A chemosensory protein from Pierini and a three-helix minibinder: a study in single and paired swaps

The target is a chemosensory protein from Pierini, and the sequence used may be one domain of it.

Target sequence: MKLLLLSSLLVAAVAHKCGYFTTADDHYDVAALLKDPVQVKYHMDCFVGRRICEPFSFSYKKNMPEAIPTACLRCTDGQKHMWNIFLNGLKKDYPTEYLAFQQKYDRHHIFLDDLMKAVKDY

Starting binder sequence: METFYERLKRRVRRLRRSNPDPAAQEAELRELKAEAEESGDPDAEESADEVITAIAVAIRRKRQEQ

Structure prediction before any mutation:
């Protein structure tokens, strides 16, 4: 266990040194989150600036101003998977929240299509 | 007629693909800023600034890895 923890920390450090975004959890179950409207609102309020973010939500929000215009250029595979599930699920099942997200990060509707394409196979 | 924002989208795609040359990326970003300023549209200038900020971070981090 301790050796595996050290190996995981070393891998994360190498990924950070090579320019990948960091998050609290690259493998958080976004699909489960999307089934709970209270949790969706909780995180969306952080992402779009309706509340001050707690550390977990902020670990994702902090990357959005770069990830969205660059179509996730510095995302890990796990982060791309989370984006894929998040954007598609939000657009499908939470259109008012998707509109709010788009108004904050892509108000001219030019970035999110490319981001969705870049992550669609993850 | 292609809008500033459609051209911005194309420039961003090119900047992502032209990844090996920071000087060429910086020249592209200067052209983007000049185009946005010439437009006289505050929304175009803000959108350009957002792209410039995002790409400049990536360029700086590549240079730090050297």
């Amino acid at each position: 266990m301790k050796l595996l923890l050290l190996s995981s920390l070393l891998v994360a450090a190498v990924a950070h040194k090579c320019g990948y975004f960091t998050t609290a959890d690259d493998h958080y179950d976004v699909a489960a989150l999307l089934k709970d409207p209270v949790q969706v609102k909780y995180h969306m309020d952080c992402f779009v600036g309706r509340r001050i973010c707690e550390p977990f939500s902020f670990s994702y929000k902090k990357n959005m101003p770069e990830a969205i215009p660059t179509a996730c250029l510095r995302c890990t595979d796990g982060q791309k998977h989370m984006w894929n599930i998040f954007l598609n699920g939000l657009k499908k099942d939470y259109p008012t929240e998707y509109l709010a997200f788009q108004q904050k990060y892509d108000r001219h509707h030019i970035f999110l299509d490319d981001l969705m394409k870049a992550v669609k196979d993850y | 007629m292609e809008t500033f924002y459609e051209r911005l989208k194309r420039r961003v795609r090119r900047l992502r693909r032209s990844n090996p040359d920071p000087a060429a990326q910086e020249a592209e970003l200067r052209e983007l800023k000049a185009e946005a300023e010439e437009s006289g549209d505050p929304d175009a200038e803000e959108s350009a600034d957002e792209v410039i900020t995002a790409i400049a971070v990536a360029i700086r981090r590549k240079r730090q890895e050297q």

Everything that follows is computed, not measured: the structures are predicted, and each effect on binding is a call based on how a structure prediction model judged the interface.

The first trial starts from the sequence above, which serves as the reference until a variant is predicted to beat it. It pairs two swaps in the binder, R to H at position 16 and R to Q at position 61. R16, on the first helix, rests against target A71 and forms a salt bridge with target D114. R61, on the third helix, lies along target R74, a residue of the same charge. Quick pass on the pair: predicted to hurt binding, and by a large margin. The reference stays as it was. The model finds no placement of the variant it can trust, so there are no new contacts to read. A likely factor is the loss of arginine's full charge and length opposite D114, but the two swaps came together and neither can be singled out.

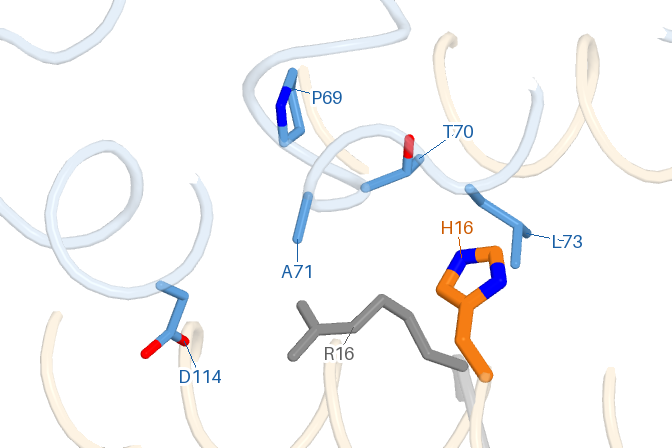
Close-up of R to H at position 16, laid onto the earlier design's pose, with the old side chain gray, the new one orange and target residues P69, T70, A71, L73 and D114 blue. In every panel, a dashed line is a polar contact in that particular model; a bond that most other predictions lack is treated as absent in the text.

Trial 2 makes one swap, V to A at position 51. V51 sits on the binder's third helix, where its side chain presses against target F111. In the modelled complex, the V51A variant binds less favorably than the reference, a plain loss, and the reference is kept. No dependable pose comes back for it. Alanine is the smaller side chain, so it probably offers F111 less nonpolar surface.

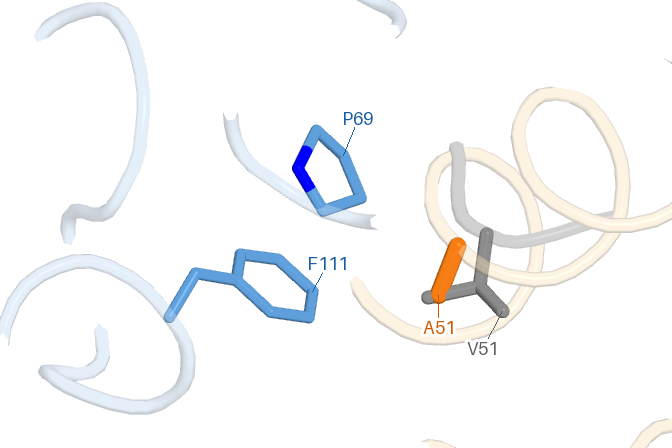
Close-up of V to A at position 51, with target residues P69 and F111.

Trial 3 combines R to K at position 16 with A to L at position 54. R16 touches target A71 and pairs with target D114, as before. A54, on the third helix, is a small residue set against target E66 and P69. For binding to the target, this pair is predicted to be harmful, strongly so, and it is not carried forward. The model again cannot place the complex with confidence. Lysine keeps the positive charge at position 16, so charge alone does not account for the result; leucine's extra bulk at position 54 may be part of it, though the trial cannot separate the two.

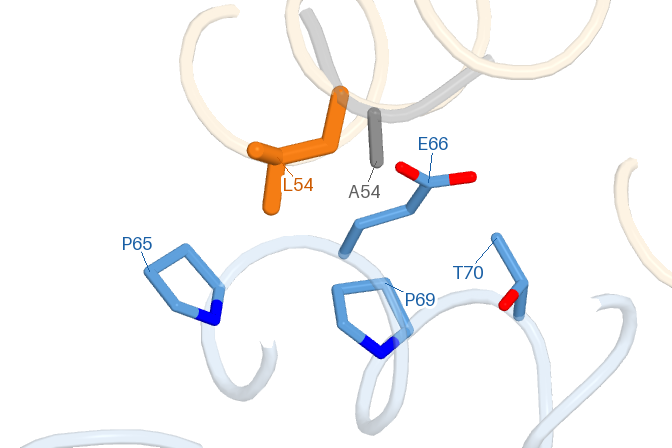
Close-up of A to L at position 54, laid onto the earlier design's pose, with target residues P65, E66, P69 and T70.

Trial 4 swaps V to T at position 12 and R to W at position 16, both on the first helix. V12 makes only light contact with target P69 and F111, while R16 holds its place against A71 and D114. Quick pass on the pair: expected to hurt binding badly. The reference is unchanged, and the variant has no pose firm enough to interpret. Tryptophan is large and aromatic but carries no charge, so it cannot replace the salt bridge to D114, which is a plausible part of the loss. The share owed to V12T is unknown.

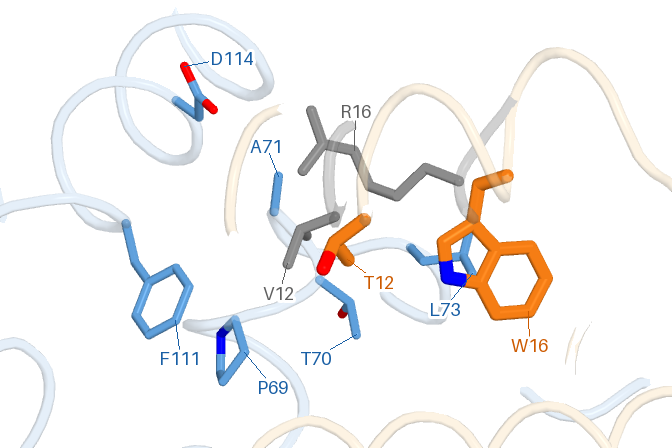
Close-up of R to W at position 16 and V to T at position 12, laid onto the earlier design's pose, with target residues P69, T70, A71, L73, F111 and D114.

Trial 5 tests R to Y at position 13 alone. R13, on the first helix, forms a salt bridge with target D114, and it also lies near target K117, which has the same charge as itself. In the modelled complex, the R13Y variant binds far less favorably than the reference, which therefore stands. The prediction gives no settled arrangement. Tyrosine relieves the crowding of like charges near K117 but gives up the ionic partner for D114, and the second effect probably matters more.

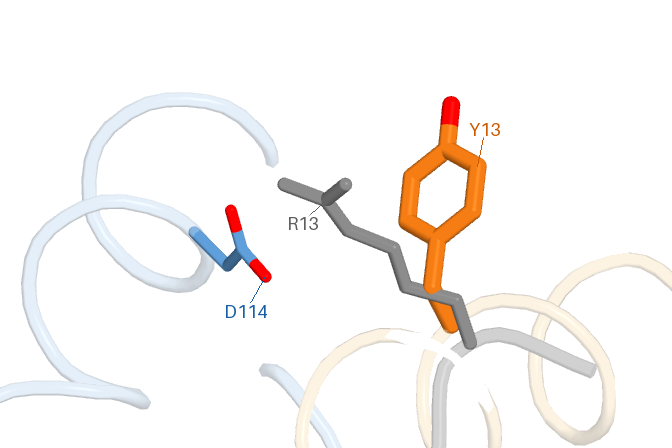
Close-up of R to Y at position 13, with target residue D114.

Trial 6 joins Y to N at position 5 with R to E at position 61. Y5, near the start of the first helix, packs its ring against target H108 and I110. R61 lies along target R74, where glutamate would bring an opposite charge. For binding to the target, the pair is predicted to be harmful, by a wide margin, and the reference remains. No reliable contacts emerge for either new residue. Asparagine is small and polar and lacks the aromatic surface that Y5 lays on H108 and I110, which may explain some of the drop; whatever R61E contributes is hidden by its partner.

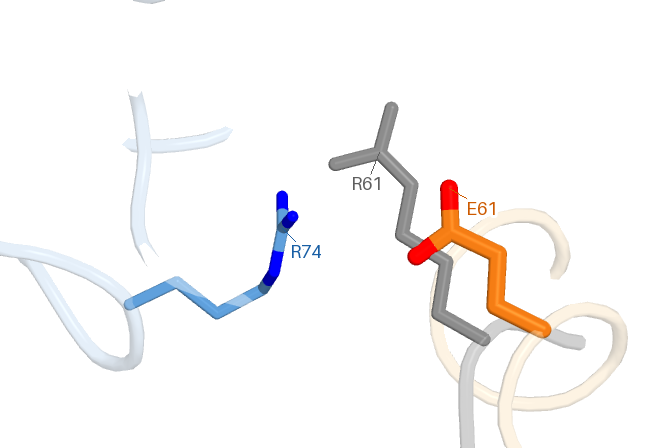
Close-up of R to E at position 61, laid onto the earlier design's pose, with target residue R74.

Trial 7 is K to L at position 9. K9, on the first helix, packs against target I110 and makes no other listed contact. Quick pass on K9L: predicted to hurt binding severely. K9 stays in the reference. The model commits to no pose, and the old contacts do not explain the size of the loss, since leucine might be expected to suit an isoleucine. The swap does remove a positive charge, which may be worth more here than the single contact suggests.

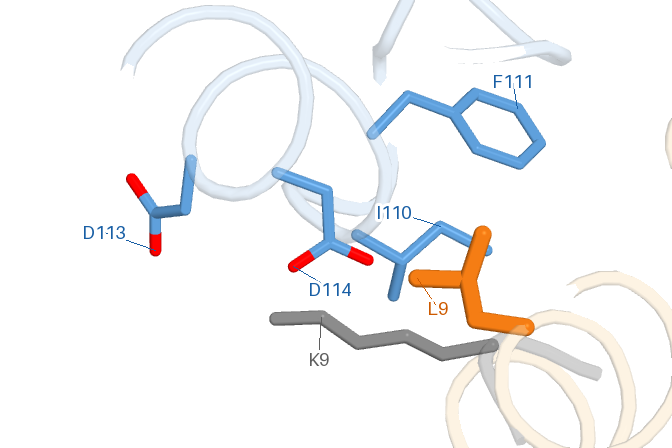
Close-up of K to L at position 9, laid onto the earlier design's pose, with target residues I110, F111, D113 and D114.

Trial 8 is D to H at position 43. D43 stands at the start of the binder's third helix and forms a salt bridge with target R107. In the modelled complex, the D43H variant binds much less favorably than the reference, so the aspartate is retained. The interface is not resolved with any confidence. Histidine has no negative charge to offer R107, and that is the simplest likely reason.

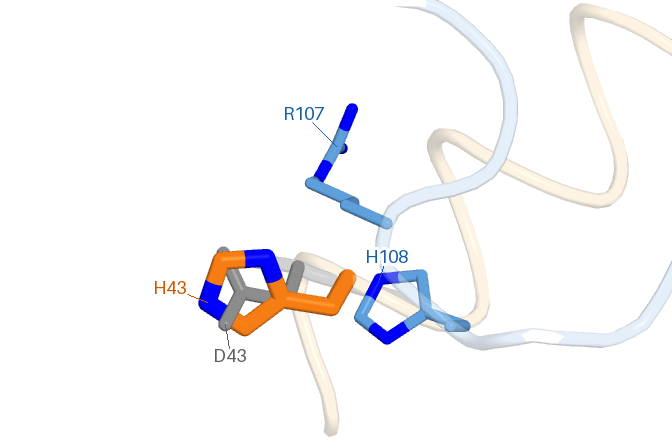
Close-up of D to H at position 43, with target residues R107 and H108.

Trial 9 is S to T at position 47. S47 is on the third helix, one turn along from D43, and makes only slight contact with target R107 and H108. For binding to the target, S47T is predicted to be beneficial, a plain improvement, and the variant becomes the new reference. T47 now forms a hydrogen bond with R107. Threonine keeps serine's hydroxyl and adds a methyl group, which may help hold the side chain where that bond can form.

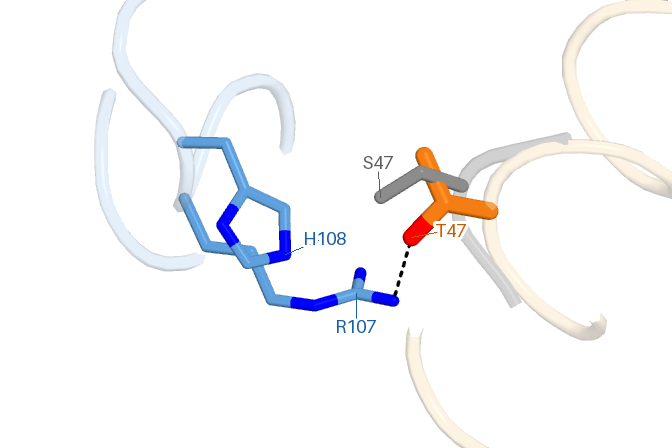
Close-up of S to T at position 47, with target residues R107 and H108.

Trial 10, built on the S47T reference, returns to position 54 with A to K. A54 still lies against target E66 and P69. Quick pass on A54K: predicted to hurt binding greatly. The reference keeps its alanine. This time the pose is readable: K54 reaches target P65 as well as E66 and P69, while binder E65, farther along the same helix, loses its contact with target C18. The local contacts grow, so they do not explain the loss; the likeliest reading is that a long side chain at this spot disturbs the fit elsewhere.

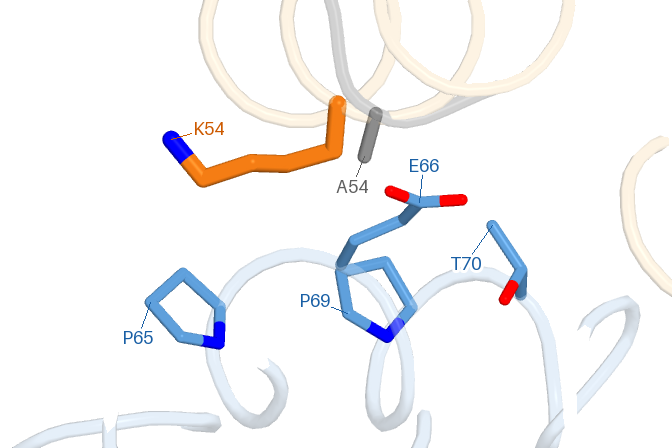
Close-up of A to K at position 54, with target residues P65, E66, P69 and T70.

Trial 11 puts serine back at position 47, T to S, and swaps E to R at position 65. T47 holds its hydrogen bond to target R107. E65, near the end of the third helix, packs on target C18. In the modelled complex, the double variant binds far less favorably than the reference, and both swaps are dropped. S47 still bonds to R107, but R65 leaves C18 for a faint contact with target G19 and Y20, and binder A58 comes away from target R74. The loss of packing around position 65 is the visible change, though the serine may also play a part.

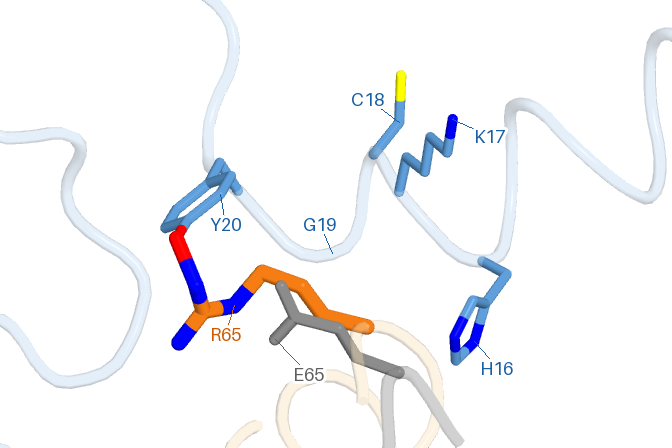
Close-up of E to R at position 65, with target residues H16, K17, C18, G19 and Y20.

Trial 12 swaps R to E at position 13 and R to Q at position 16. In the current reference R13 packs on target D114 and forms a salt bridge with it, again close to K117, while R16 packs on target T70 and A71. For binding to the target, the pair is predicted to be harmful, and heavily so. The reference does not change. The variant yields no trustworthy pose. Glutamate at position 13 would set a negative charge near the negative D114, a probable source of repulsion; the effect of R16Q cannot be told apart from it.

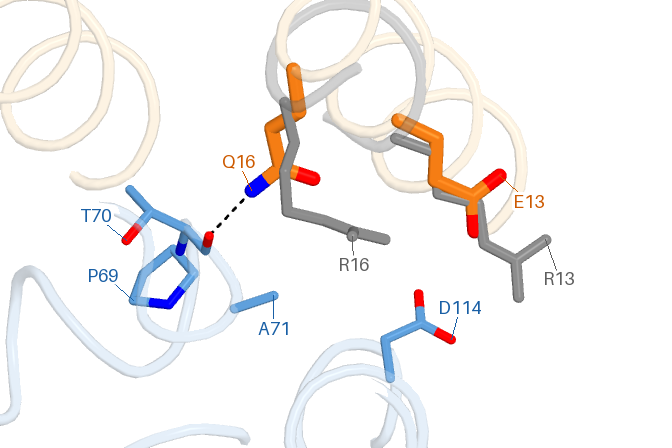
Close-up of R to Q at position 16 and R to E at position 13, with target residues P69, T70, A71 and D114.

Trial 13 pairs V to T at position 57 with E to Q at position 65, both on the third helix. V57 only grazes target E66, and E65 packs on target C18. Quick pass on the pair: it seems to help binding, with a large predicted gain. Both swaps are carried forward in a new reference. T57 still only grazes E66, and Q65 now packs on G19 instead of C18. These small shifts do not account for so large a gain, and the credit cannot be divided between the two swaps.

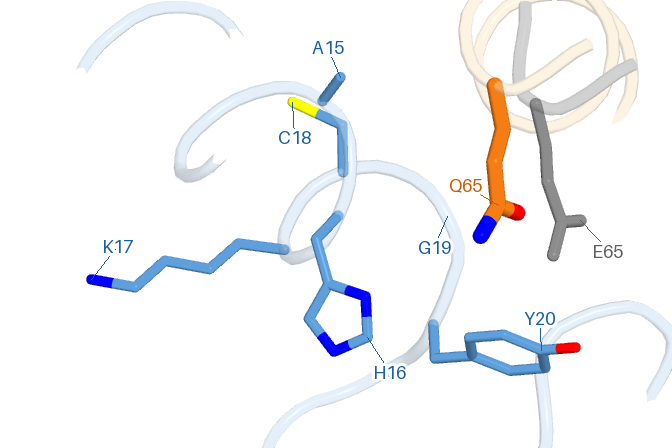
Close-up of E to Q at position 65, with target residues A15, H16, K17, C18, G19 and Y20.

Trial 14 swaps I to M at position 55 and I to L at position 59. I55, on the third helix, packs on target T70; I59, one turn on, has no lasting contact with the target. In the modelled complex, this variant binds more favorably than the reference, a plain gain, and it takes over as the reference with both swaps. M55 keeps the contact with T70, L59 lightly touches target L73, and the unchanged Q65 gains a hydrogen bond to the backbone of target C18. That new bond may contribute, but nothing shows which swap brings it about.

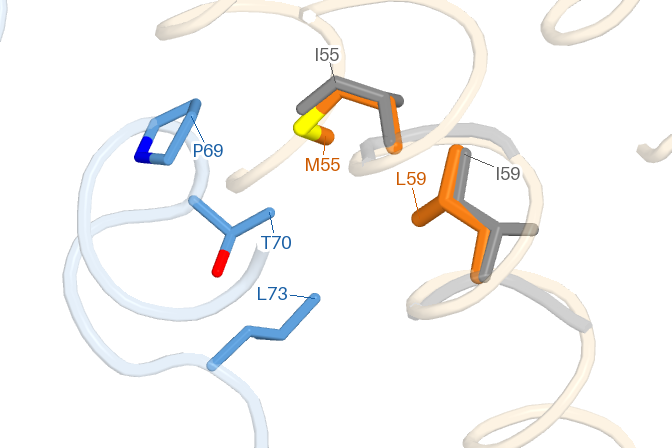
Close-up of I to M at position 55 and I to L at position 59, with target residues P69, T70 and L73.

Trial 15 combines E to D at position 46 with Q to R at position 65. E46, on the third helix, has only a light touch on target R107. Q65 packs on target C18 and bonds to its backbone. For binding to the target, the pair is predicted to be inconsequential, so the reference stays. D46 touches R107 as lightly as before. R65 gives up C18, packs on and hydrogen-bonds to target Y20, and bonds to the backbone of target L73; binder V12 gains packing on F111, and R61 on G19. The gains and losses seem roughly to cancel.

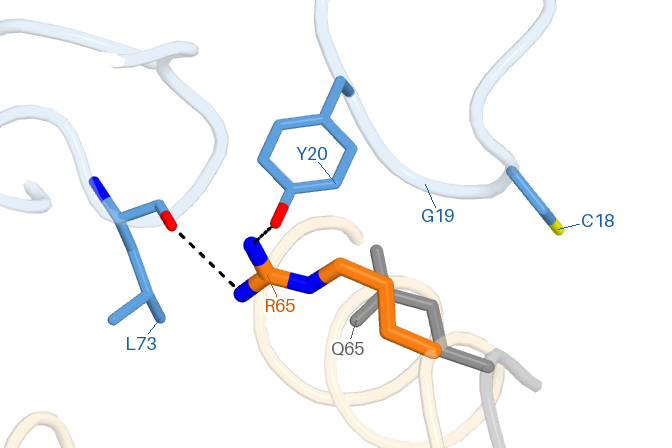
Close-up of Q to R at position 65, with target residues C18, G19, Y20 and L73.

Trial 16 swaps D to E at position 43 and T to Y at position 47. D43 now has both a salt bridge with target R107 and a hydrogen bond to target H108, and T47 bonds to R107. Quick pass on the pair: expected to hurt binding by a large amount. The reference is kept. The binder settles in a different pose, in which E43 has no lasting contact and Y47 packs on target C18 and E66, with a hydrogen bond to E66. Tyrosine's bulk may be what displaces the helix, and the links to R107 from both positions are lost.

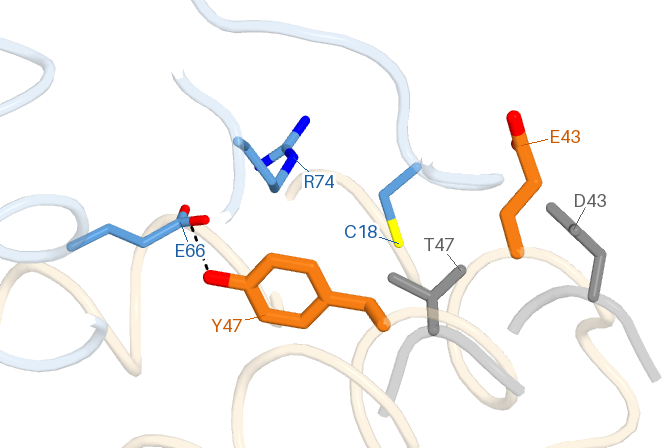
Close-up of T to Y at position 47 and D to E at position 43, with the old binder laid onto the new pose and target residues C18, E66 and R74.

Trial 17 is D to G at position 43 alone, where the aspartate engages target R107 and H108. In the modelled complex, the D43G variant binds less favorably than the reference, a plain loss, and the aspartate remains. G43 only brushes the same two residues. Glycine has no side chain with which to make the salt bridge or the hydrogen bond, which fits the result.

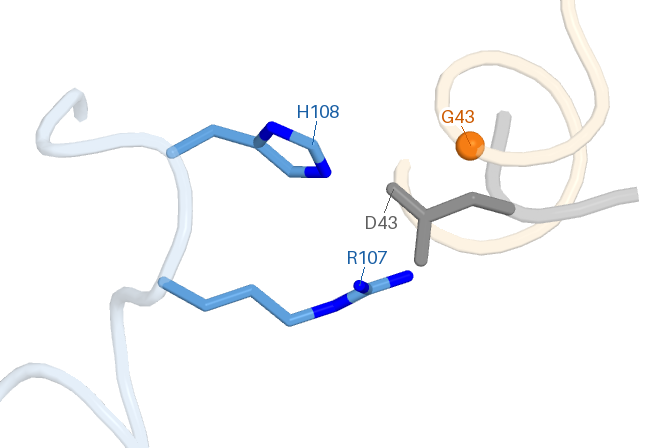
Close-up of D to G at position 43, with target residues R107 and H108.

Trial 18 swaps K to E at position 9 and R to Y at position 13. K9 packs on target I110, and R13 forms its salt bridge with target D114. For binding to the target, the pair is predicted to be harmful, by a wide margin, and neither swap is adopted. No pose can be relied on. The pair removes two positive charges and adds a negative one near D114, a likely handicap; R13Y also did badly alone, so K9E need not be the whole cause.

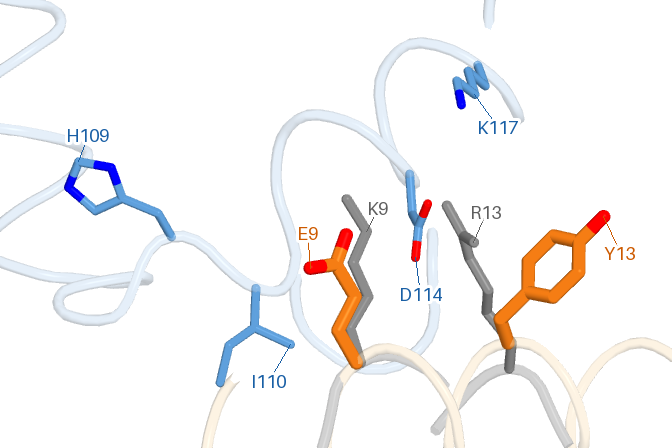
Close-up of K to E at position 9 and R to Y at position 13, with target residues H109, I110, D114 and K117.

The best design is therefore the reference set in trial 14. It carries S47T, I55M, V57T, I59L and E65Q, and is predicted to bind far better than the starting design.

Final binder sequence: METFYERLKRRVRRLRRSNPDPAAQEAELRELKAEAEESGDPDAEETADEVITAMATALRRKRQQQ

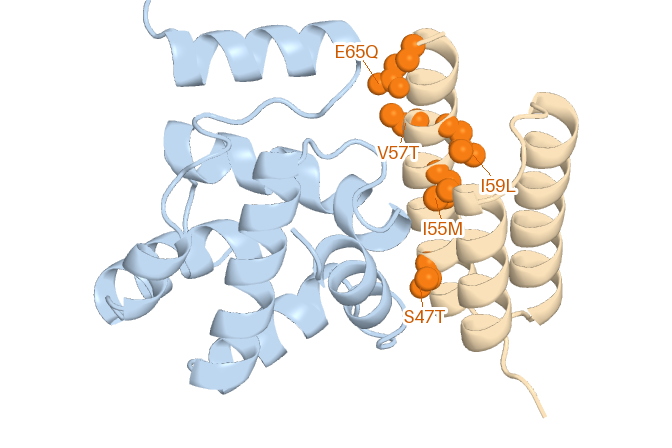
The whole final complex, with the target pale blue, the binder pale orange and the side chains that differ from the start shown as orange spheres.

What the predictions favor is a binder that meets this target with two helices of different character. The first helix should be positive and partly aromatic. R13 faces target D114, and losing its charge is costly even as a single swap. K9 lies on I110, and leucine does not replace it. R16, against T70 and A71, fared badly as H, K, W or Q, but always alongside another swap, so arginine is the safer choice rather than a proven need. Y5 covers H108 and I110, and its one replacement, asparagine, was also tested in company.

The third helix should begin with a negative charge and a small hydroxyl. D43 answers target R107, and both histidine and glycine are predicted to be worse there. Threonine at position 47 improves on serine beside the same arginine; tyrosine, tried only with D43E, went with a shifted pose. Farther along, V51 should keep its nonpolar bulk against F111, and position 54 should stay small beside E66 and P69, since lysine alone is predicted to cost a great deal. Position 65, near C18, accepts a neutral, polar glutamine; arginine there looked poor in one background and neutral in a later one, each time with a partner swap. M55, T57 and L59 belong to successful pairs, so their separate worth is open, as is that of R61 beside R74. L8, E50, A58 and K62 also touch the target in the final model but were never varied.

The things to avoid are negative or uncharged side chains facing D114, loss of the negative charge facing R107, and added bulk at position 54.